# Changing a minibinder one side chain at a time

The target is the Cyclin-D1-binding protein 1-like N-terminal domain-containing protein from Sordariomycetes.

Target sequence: MPSDAVNTSVEGLNVLAAQTVHLLQQLEPVLLQINSGKDTPESTIDQAASQIDALALARDSATLIRAHSTKISVLIINEPFTPSAIIKVLRELVGSAIQGIASAAQTCTAERYTSTVRKDLAWKSYTVLKELRELIQKIPKDGKILTGDKKTGAASKAGKGSIVATGTLWAACDEVTRFCNAGVGGCFINKVEEFRATLKDVMEELKEWGDEVPEDEDDDEDDEAGDAEDNDSGLGSMMPSAQEMVDDIMGAQQTIPRDDPDKIRERLDSCLKRLRLTTLLYQAIVKRRLKILPSFPTDPSLHIPQRLDNVMELLRKLPNQFDELAGAFYELDPDEIDNAMDQCFVGVRTISDHMSKPWAADRDEFSDWAEKFQEQIKKS

Starting minibinder sequence: MNFQDVFSKEDFIEWTREMYEAAMDPDSDFTEEDKEFILKVQKRLKEIYSEAYGLTPDDLSFL

A model of the two together, with the target as the first chain:
Amino acid sequence: MPSDAVNTSVEGLNVLAAQTVHLLQQLEPVLLQINSGKDTPESTIDQAASQIDALALARDSATLIRAHSTKISVLIINEPFTPSAIIKVLRELVGSAIQGIASAAQTCTAERYTSTVRKDLAWKSYTVLKELRELIQKIPKDGKILTGDKKTGAASKAGKGSIVATGTLWAACDEVTRFCNAGVGGCFINKVEEFRATLKDVMEELKEWGDEVPEDEDDDEDDEAGDAEDNDSGLGSMMPSAQEMVDDIMGAQQTIPRDDPDKIRERLDSCLKRLRLTTLLYQAIVKRRLKILPSFPTDPSLHIPQRLDNVMELLRKLPNQFDELAGAFYELDPDEIDNAMDQCFVGVRTISDHMSKPWAADRDEFSDWAEKFQEQIKKS
Amino acid sequence: MNFQDVFSKEDFIEWTREMYEAAMDPDSDFTEEDKEFILKVQKRLKEIYSEAYGLTPDDLSFL
Repeated sequence: MPSDAVNTSVEGLNVLAAQTVHLLQQLEPVLLQINSGKDTPESTIDQAASQIDALALARDSATLIRAHSTKISVLIINEPFTPSAIIKVLRELVGSAIQGIASAAQTCTAERYTSTVRKDLAWKSYTVLKELRELIQKIPKDGKILTGDKKTGAASKAGKGSIVATGTLWAACDEVTRFCNAGVGGCFINKVEEFRATLKDVMEELKEWGDEVPEDEDDDEDDEAGDAEDNDSGLGSMMPSAQEMVDDIMGAQQTIPRDDPDKIRERLDSCLKRLRLTTLLYQAIVKRRLKILPSFPTDPSLHIPQRLDNVMELLRKLPNQFDELAGAFYELDPDEIDNAMDQCFVGVRTISDHMSKPWAADRDEFSDWAEKFQEQIKKS
Repeated sequence: MNFQDVFSKEDFIEWTREMYEAAMDPDSDFTEEDKEFILKVQKRLKEIYSEAYGLTPDDLSFL
């Protein structure tokens, strides 16, 4: 028998919680649209907020969300269940921090902060609002505190428990704070260091592949050497499944032949040298450019946000291009190798060129280094 | 969609005043650090939405 005597305070909480969830569901797609790079032209916030420190607003808002979510988490698992206290926390969230983090993401324009930072802040802000919505959805509707799996469950029929949901929300809030404290420079430094780690993985993989000794098999010389022994008439061997046959054909990695008629070894040695130079370029960009960025927002006449975004676009393409280059080596195809090498290292040289000029002068020590680098990458 | 498409001017003013009064209540459990963050956020929101909501000088004058 449903209770006709539902407490109006519980009823009021249920209405406000539903309204808060609805608000978050309206804001989340806006943040996802910003993250996708499809800015809306009807935003008037950008004009009114040109002087607002968007990263500080996001950080401060995330700090408040973290604090208020902690209050909600405590209130929903401890007796007595107190709808009026939860209502107060929800009103405070709506009246300040939810507005703040959404507004920060909207005012974090590409012209002031780079499109790279704008997209990342939007994603991290989306994650905070999504996790907050999931916590709010765990507020009991029956006026009773959460117990059992609803409180502590890691994976239950009711989903994760409220304590796990709180921890996930805290992590999302802390990520916004860390990101905003690192600033534009820290964001770019972290991304270049990730690209450098990925590049080192490719270098190690290629080196290990090149060190593999060709099997001493009979199909390297005369065709007669191929007769060693698959003679089981036949076919004593079962044919592999269609998937296994495709994997054998498509996934088999050849070794560099001993006679090396296409000079794959020479190409590999050149490639590894250029890749090592590229890791040094990434390190130098971090130390000599990114760590000395001026405070944001920068002087618009210097065009620093656009310059950073252009370099980031080139950097983001390289991992797939390095993978394609590695694939060309595994196929032992010298023409494909040469084409992939040219594509990769034109990109690397272009990155070096974009970072050659210092932020506030025409030339410095790294400019000289970059010229030598570009000559070395061409010679290799 | 912008944030002001979700909240009315009256809701924005009401929620902001209520939060301000809660933060300034001497009996609140807010730490001094929390109060500082609340006020920073509220002042920035007032600056951001002043034109969009058509706020008068008397609206949110306590900020």

Every structure and effect described here is a computed prediction, unconfirmed by experiment.

1. Is F3S, which replaces a binder loop phenylalanine resting against the target's L27 and Q99, predicted to harm or help the complex? It harms it, and the starting design remains the parent sequence. The variant cannot be placed reliably on the target, so its contacts are unknown. A small, polar serine is probably a poor substitute for a nonpolar side chain beside a leucine.

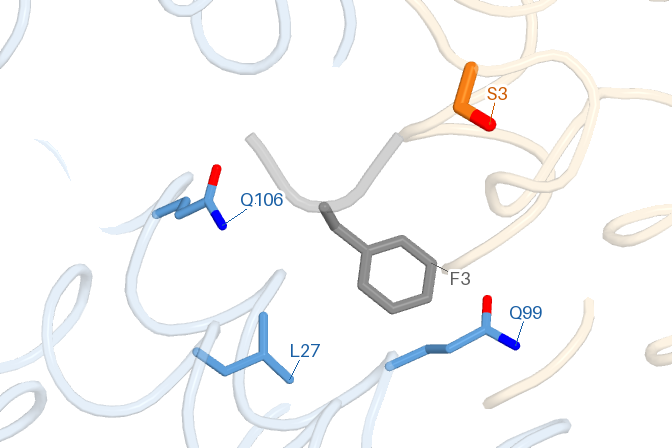
F3S overlaid on the parent's pose, with the old side chain in gray, the new one in orange and target residues L27, Q99 and Q106 in blue. Here and below, any dashes link polar atoms that lie close in one sampled model; only those that persist from model to model count as bonds in the text.

2. V6G removes the side chain of a binder loop valine that touches the target's Q26. Is this variant a weaker or stronger partner? Weaker, the prediction suggests, so V6 stays. No dependable binding arrangement emerges. Glycine offers almost no packing surface and gives the backbone more freedom, either of which could unsettle the loop.

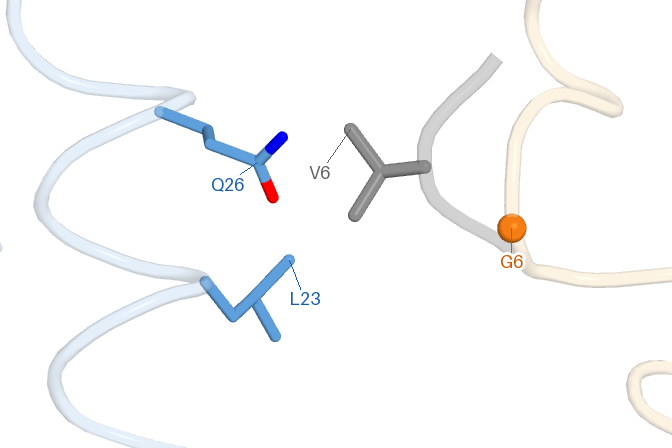
V6G overlaid on the parent's pose, with target residues L23 and Q26.

3. In the binder's second helix, L45 lies against the target's Q99 and G100. Would L45F be a gain or a loss for predicted binding? A loss, and the change is dropped. The ring's position is uncertain. A target glycine lets a neighboring helix come close, so there may be room here for leucine but too little for phenylalanine.

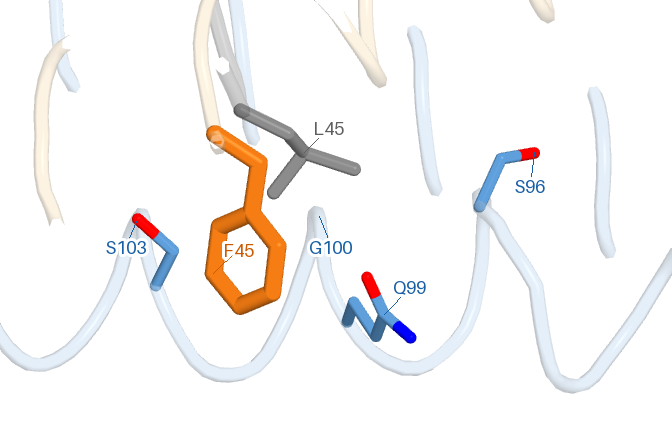
L45F with target residues S96, Q99, G100 and S103.

4. One turn further along that helix, I48W puts tryptophan in place of an isoleucine that touches the target's I52 and T107. Is the variant expected to bind less or more avidly than the parent sequence? Less avidly, so I48 is kept. The modelled complex is too uncertain to show what the tryptophan touches. Both residues are hydrophobic, which points to size or shape: a broad, rigid double ring may not fit where a compact branched chain does.

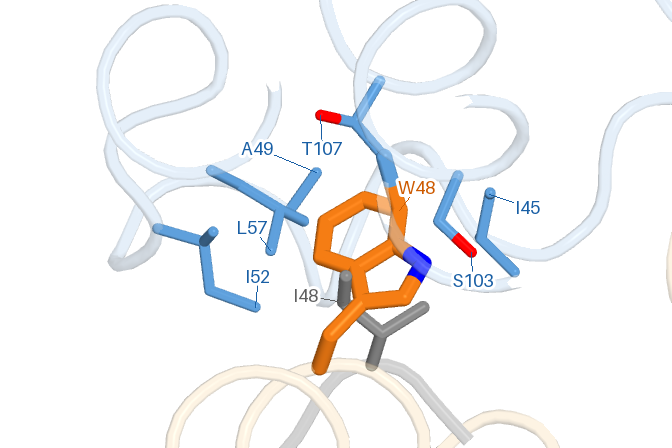
I48W with target residues I45, A49, I52, L57, S103 and T107.

5. Y49F takes the hydroxyl off a tyrosine in the binder's second helix that touches the target's I45 and hydrogen bonds to its S103. Is that harmful or helpful to the modelled complex? Harmful, and the tyrosine stays. The variant's contacts cannot be read with confidence, but a phenylalanine side chain cannot make that hydrogen bond. Since the ring itself is preserved, the missing bond is the likeliest cost.

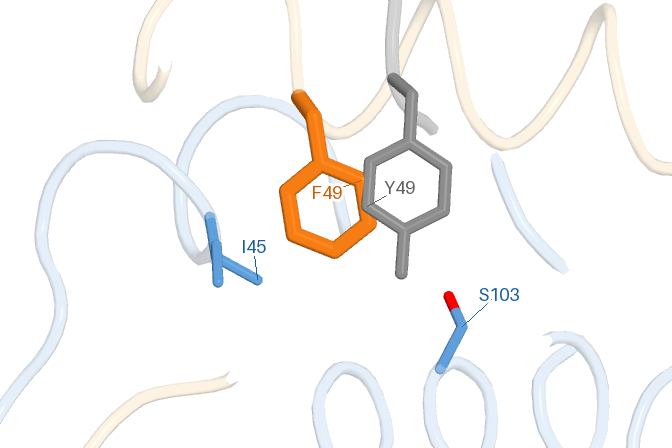
Y49F with target residues I45 and S103.

6. R44L swaps a long, charged side chain in the binder's second helix for a shorter, nonpolar one, at a spot where the arginine lies against the target's I52 and L57. Does this make a weaker or stronger partner? Weaker, by the prediction, so the parent sequence keeps R44. There is no trustworthy placement of the variant to explain why. Arginine's carbon stem can pack against nonpolar neighbors while its charged tip reaches beyond them, and leucine may lack the length or the charge this position needs.

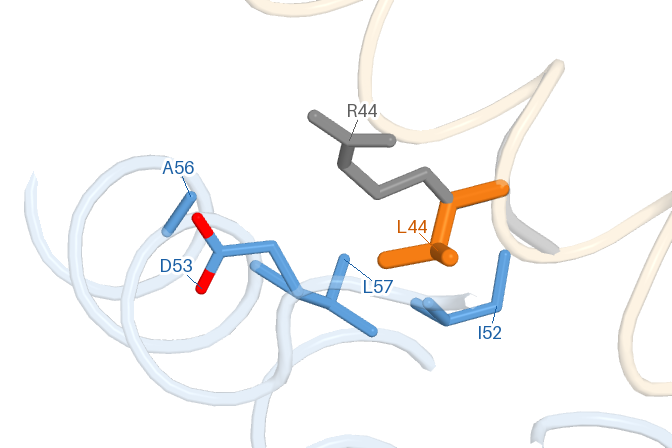
R44L overlaid on the parent's pose, with target residues I52, D53, A56 and L57.

7. I48Y returns to the binder isoleucine beside the target's I52 and T107, this time with tyrosine. Would it be a gain or a loss for binding? A predicted loss, and the parent sequence is unchanged. Where the ring would settle is unclear. Tyrosine and tryptophan both fare worse than isoleucine here, which suggests that this patch suits a medium-sized aliphatic side chain better than a large aromatic one.

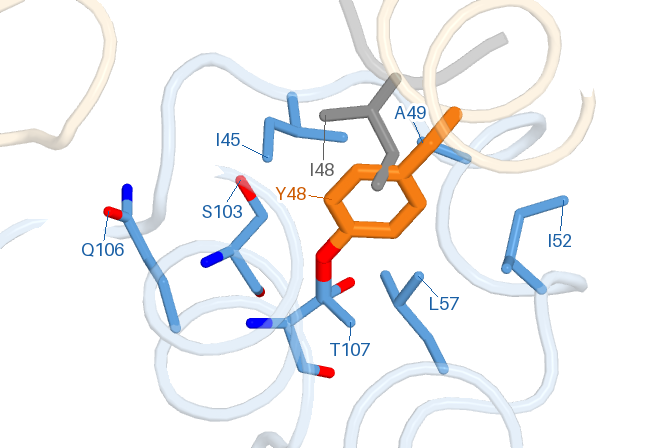
I48Y with target residues I45, A49, I52, L57, S103, Q106 and T107.

8. F3V puts a small, branched, nonpolar residue in place of the binder loop phenylalanine that meets the target's L27 and Q99. Does the variant bind less or more avidly than the parent sequence? Far more avidly in the prediction, and it becomes the new parent sequence. V3 still touches the target's L27, trades Q99 for A102 and Q106, and hydrogen bonds to Q106 through its backbone. Nearby, the binder's Q4 gains a hydrogen bond to the same glutamine and its F7 reaches the target's L27, although the salt bridge between binder E18 and target R91 is lost. Valine probably lets the loop settle closer to the target while keeping the nonpolar surface that serine lacks.

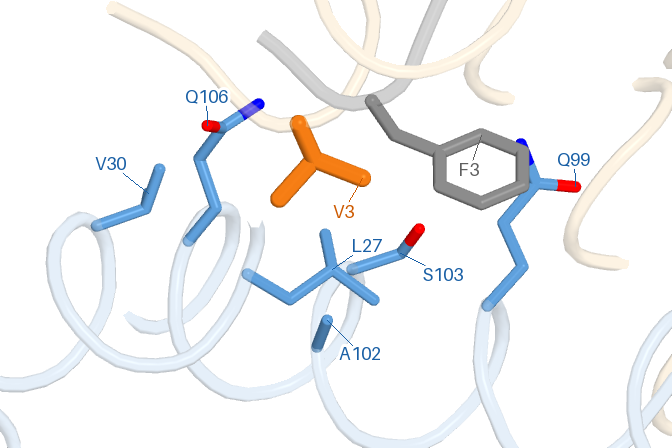
F3V with target residues L27, V30, Q99, A102, S103 and Q106.

9. With V3 in place, I48S makes the binder side chain beside the target's I52 and T107 small and polar. Is it harmful or helpful to the complex? Very harmful, as computed, so I48 is retained. The serine hydrogen bonds to the target's S103 but gives up the isoleucine's packing. Along the same helix, binder V41 loses target L57 and binder R44 loses target I52. The binder's N2 now touches the target's Q106, while its K40 meets the target's D60 and comes close to the like charge of R59. A new hydrogen bond apparently cannot repay the lost hydrophobic contact. Together with the aromatic variants, this suggests that position 48 needs both the right size and a nonpolar surface.

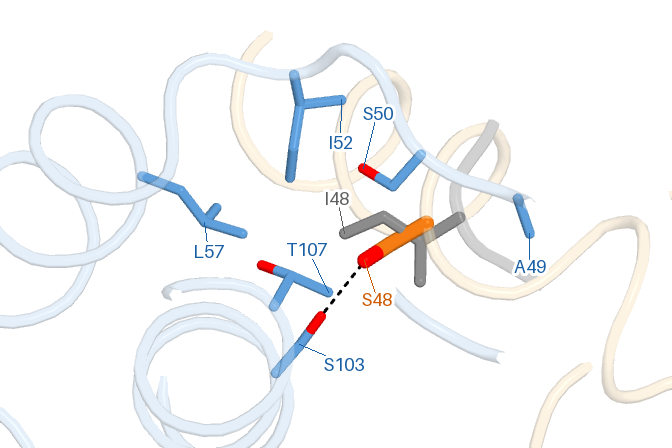
I48S with target residues A49, S50, I52, L57, S103 and T107.

10. Earlier in the binder's second helix, F37 rests on the target's D60, T63 and L64. Would F37L be a gain or a loss for predicted binding? A gain, and L37 joins V3 in the parent sequence. Leucine touches the same target residues, so its contacts alone do not explain the result; it may simply fit that surface more comfortably than a flat ring. Further away, binder Q4 moves its hydrogen bond from target Q106 to the backbone of target I45, binder A52 meets target T44, and binder V3 slips off target L27.

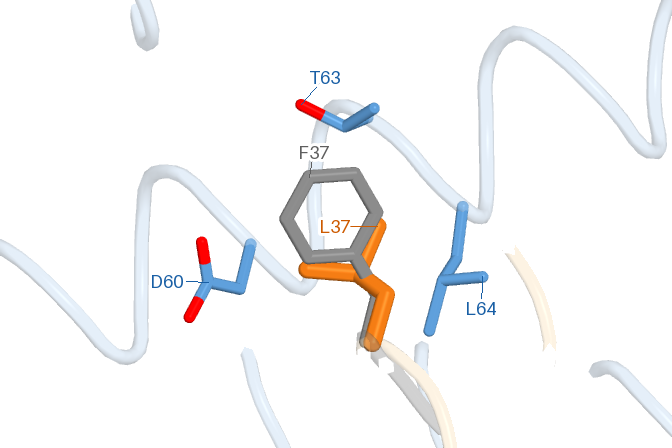
F37L with target residues D60, T63 and L64.

11. F7I replaces a binder loop phenylalanine that now lies against the target's L23, L27 and Q99. Is this variant a weaker or stronger partner? Stronger, according to the prediction, and the change is carried forward. I7 keeps the target's L23 and Q99 and leaves L27, which the binder's V3 touches again. The backbone of binder M1 gains a hydrogen bond to target Q33, and binder Q4 switches back from target I45 to Q106. Contacts from binder R44 to target A56 and from binder A52 to target T44 disappear. A plausible reading is that a less bulky nonpolar residue lets the rest of the loop seat better.

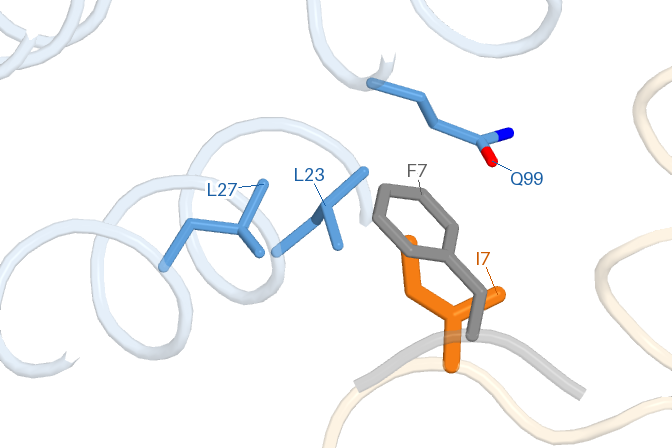
F7I with target residues L23, L27 and Q99.

12. N2L puts leucine in place of a binder loop asparagine that hydrogen bonds to the target's T40. Should we expect it to bind less or more avidly than the parent sequence? About equally avidly in the prediction, so N2 stays. The leucine loses the hydrogen bond and leans on the target's Q106 instead, and a salt bridge appears elsewhere between binder D29 and target K71. These gains and losses may roughly cancel.

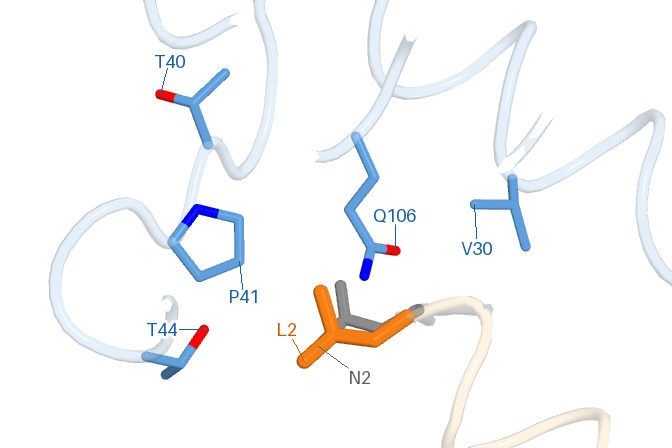
N2L with target residues V30, T40, P41, T44 and Q106.

13. In the same loop, Q4I replaces the binder glutamine that hydrogen bonds to the target's Q106. Is it harmful or helpful to the modelled complex? Neither; the effect is roughly neutral, and Q4 is kept. The isoleucine rests against the target's I45 instead. A nonpolar contact seems to stand in for the polar one, which suggests that this particular hydrogen bond is replaceable.

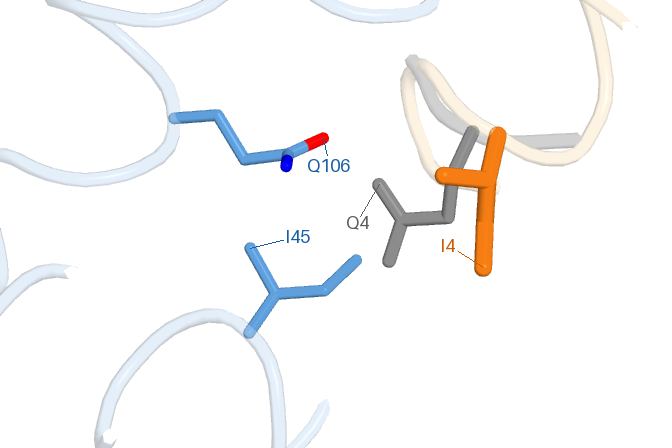
Q4I with target residues I45 and Q106.

The best design overall carries F3V, F7I and F37L. It is predicted to bind far better than the starting design, and its interface is modelled with confidence.

Final minibinder sequence: MNVQDVISKEDFIEWTREMYEAAMDPDSDFTEEDKELILKVQKRLKEIYSEAYGLTPDDLSFL

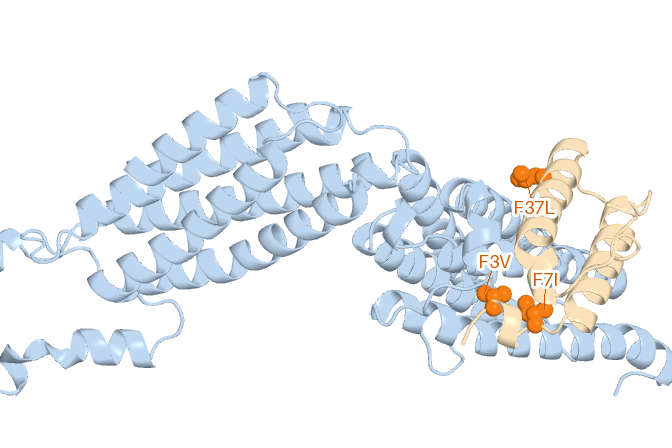
The whole final complex, with the target in pale blue, the binder in pale orange and the side chains changed by F3V, F7I and F37L as orange spheres.

So what does this target want from a binder? In the binder's opening loop, the predictions favor compact, branched, nonpolar side chains: V3 against the target's L27, A102 and Q106, V6 against its Q26 and L27, and I7 against its L23 and Q99. Binder positions 2 and 4 look more forgiving, since each accepts the nonpolar replacement tried with little predicted effect.

Along the binder's second helix, the predictions favor leucine at 37 on the target's D60, T63 and L64, leucine at 45 beside its Q99 and G100, and isoleucine at 48 among its I45, I52 and T107. They also favor side chains that combine packing with a polar link: binder R44, which forms a salt bridge with target D60 in the final complex, and binder Y49, which hydrogen bonds to target S103.

The predictions argue against the aromatic rings tried at binder positions 3, 7, 37, 45 and 48, against shrinking as far as serine at 3 or 48 or glycine at 6, and against removing the polar tips at 44 and 49.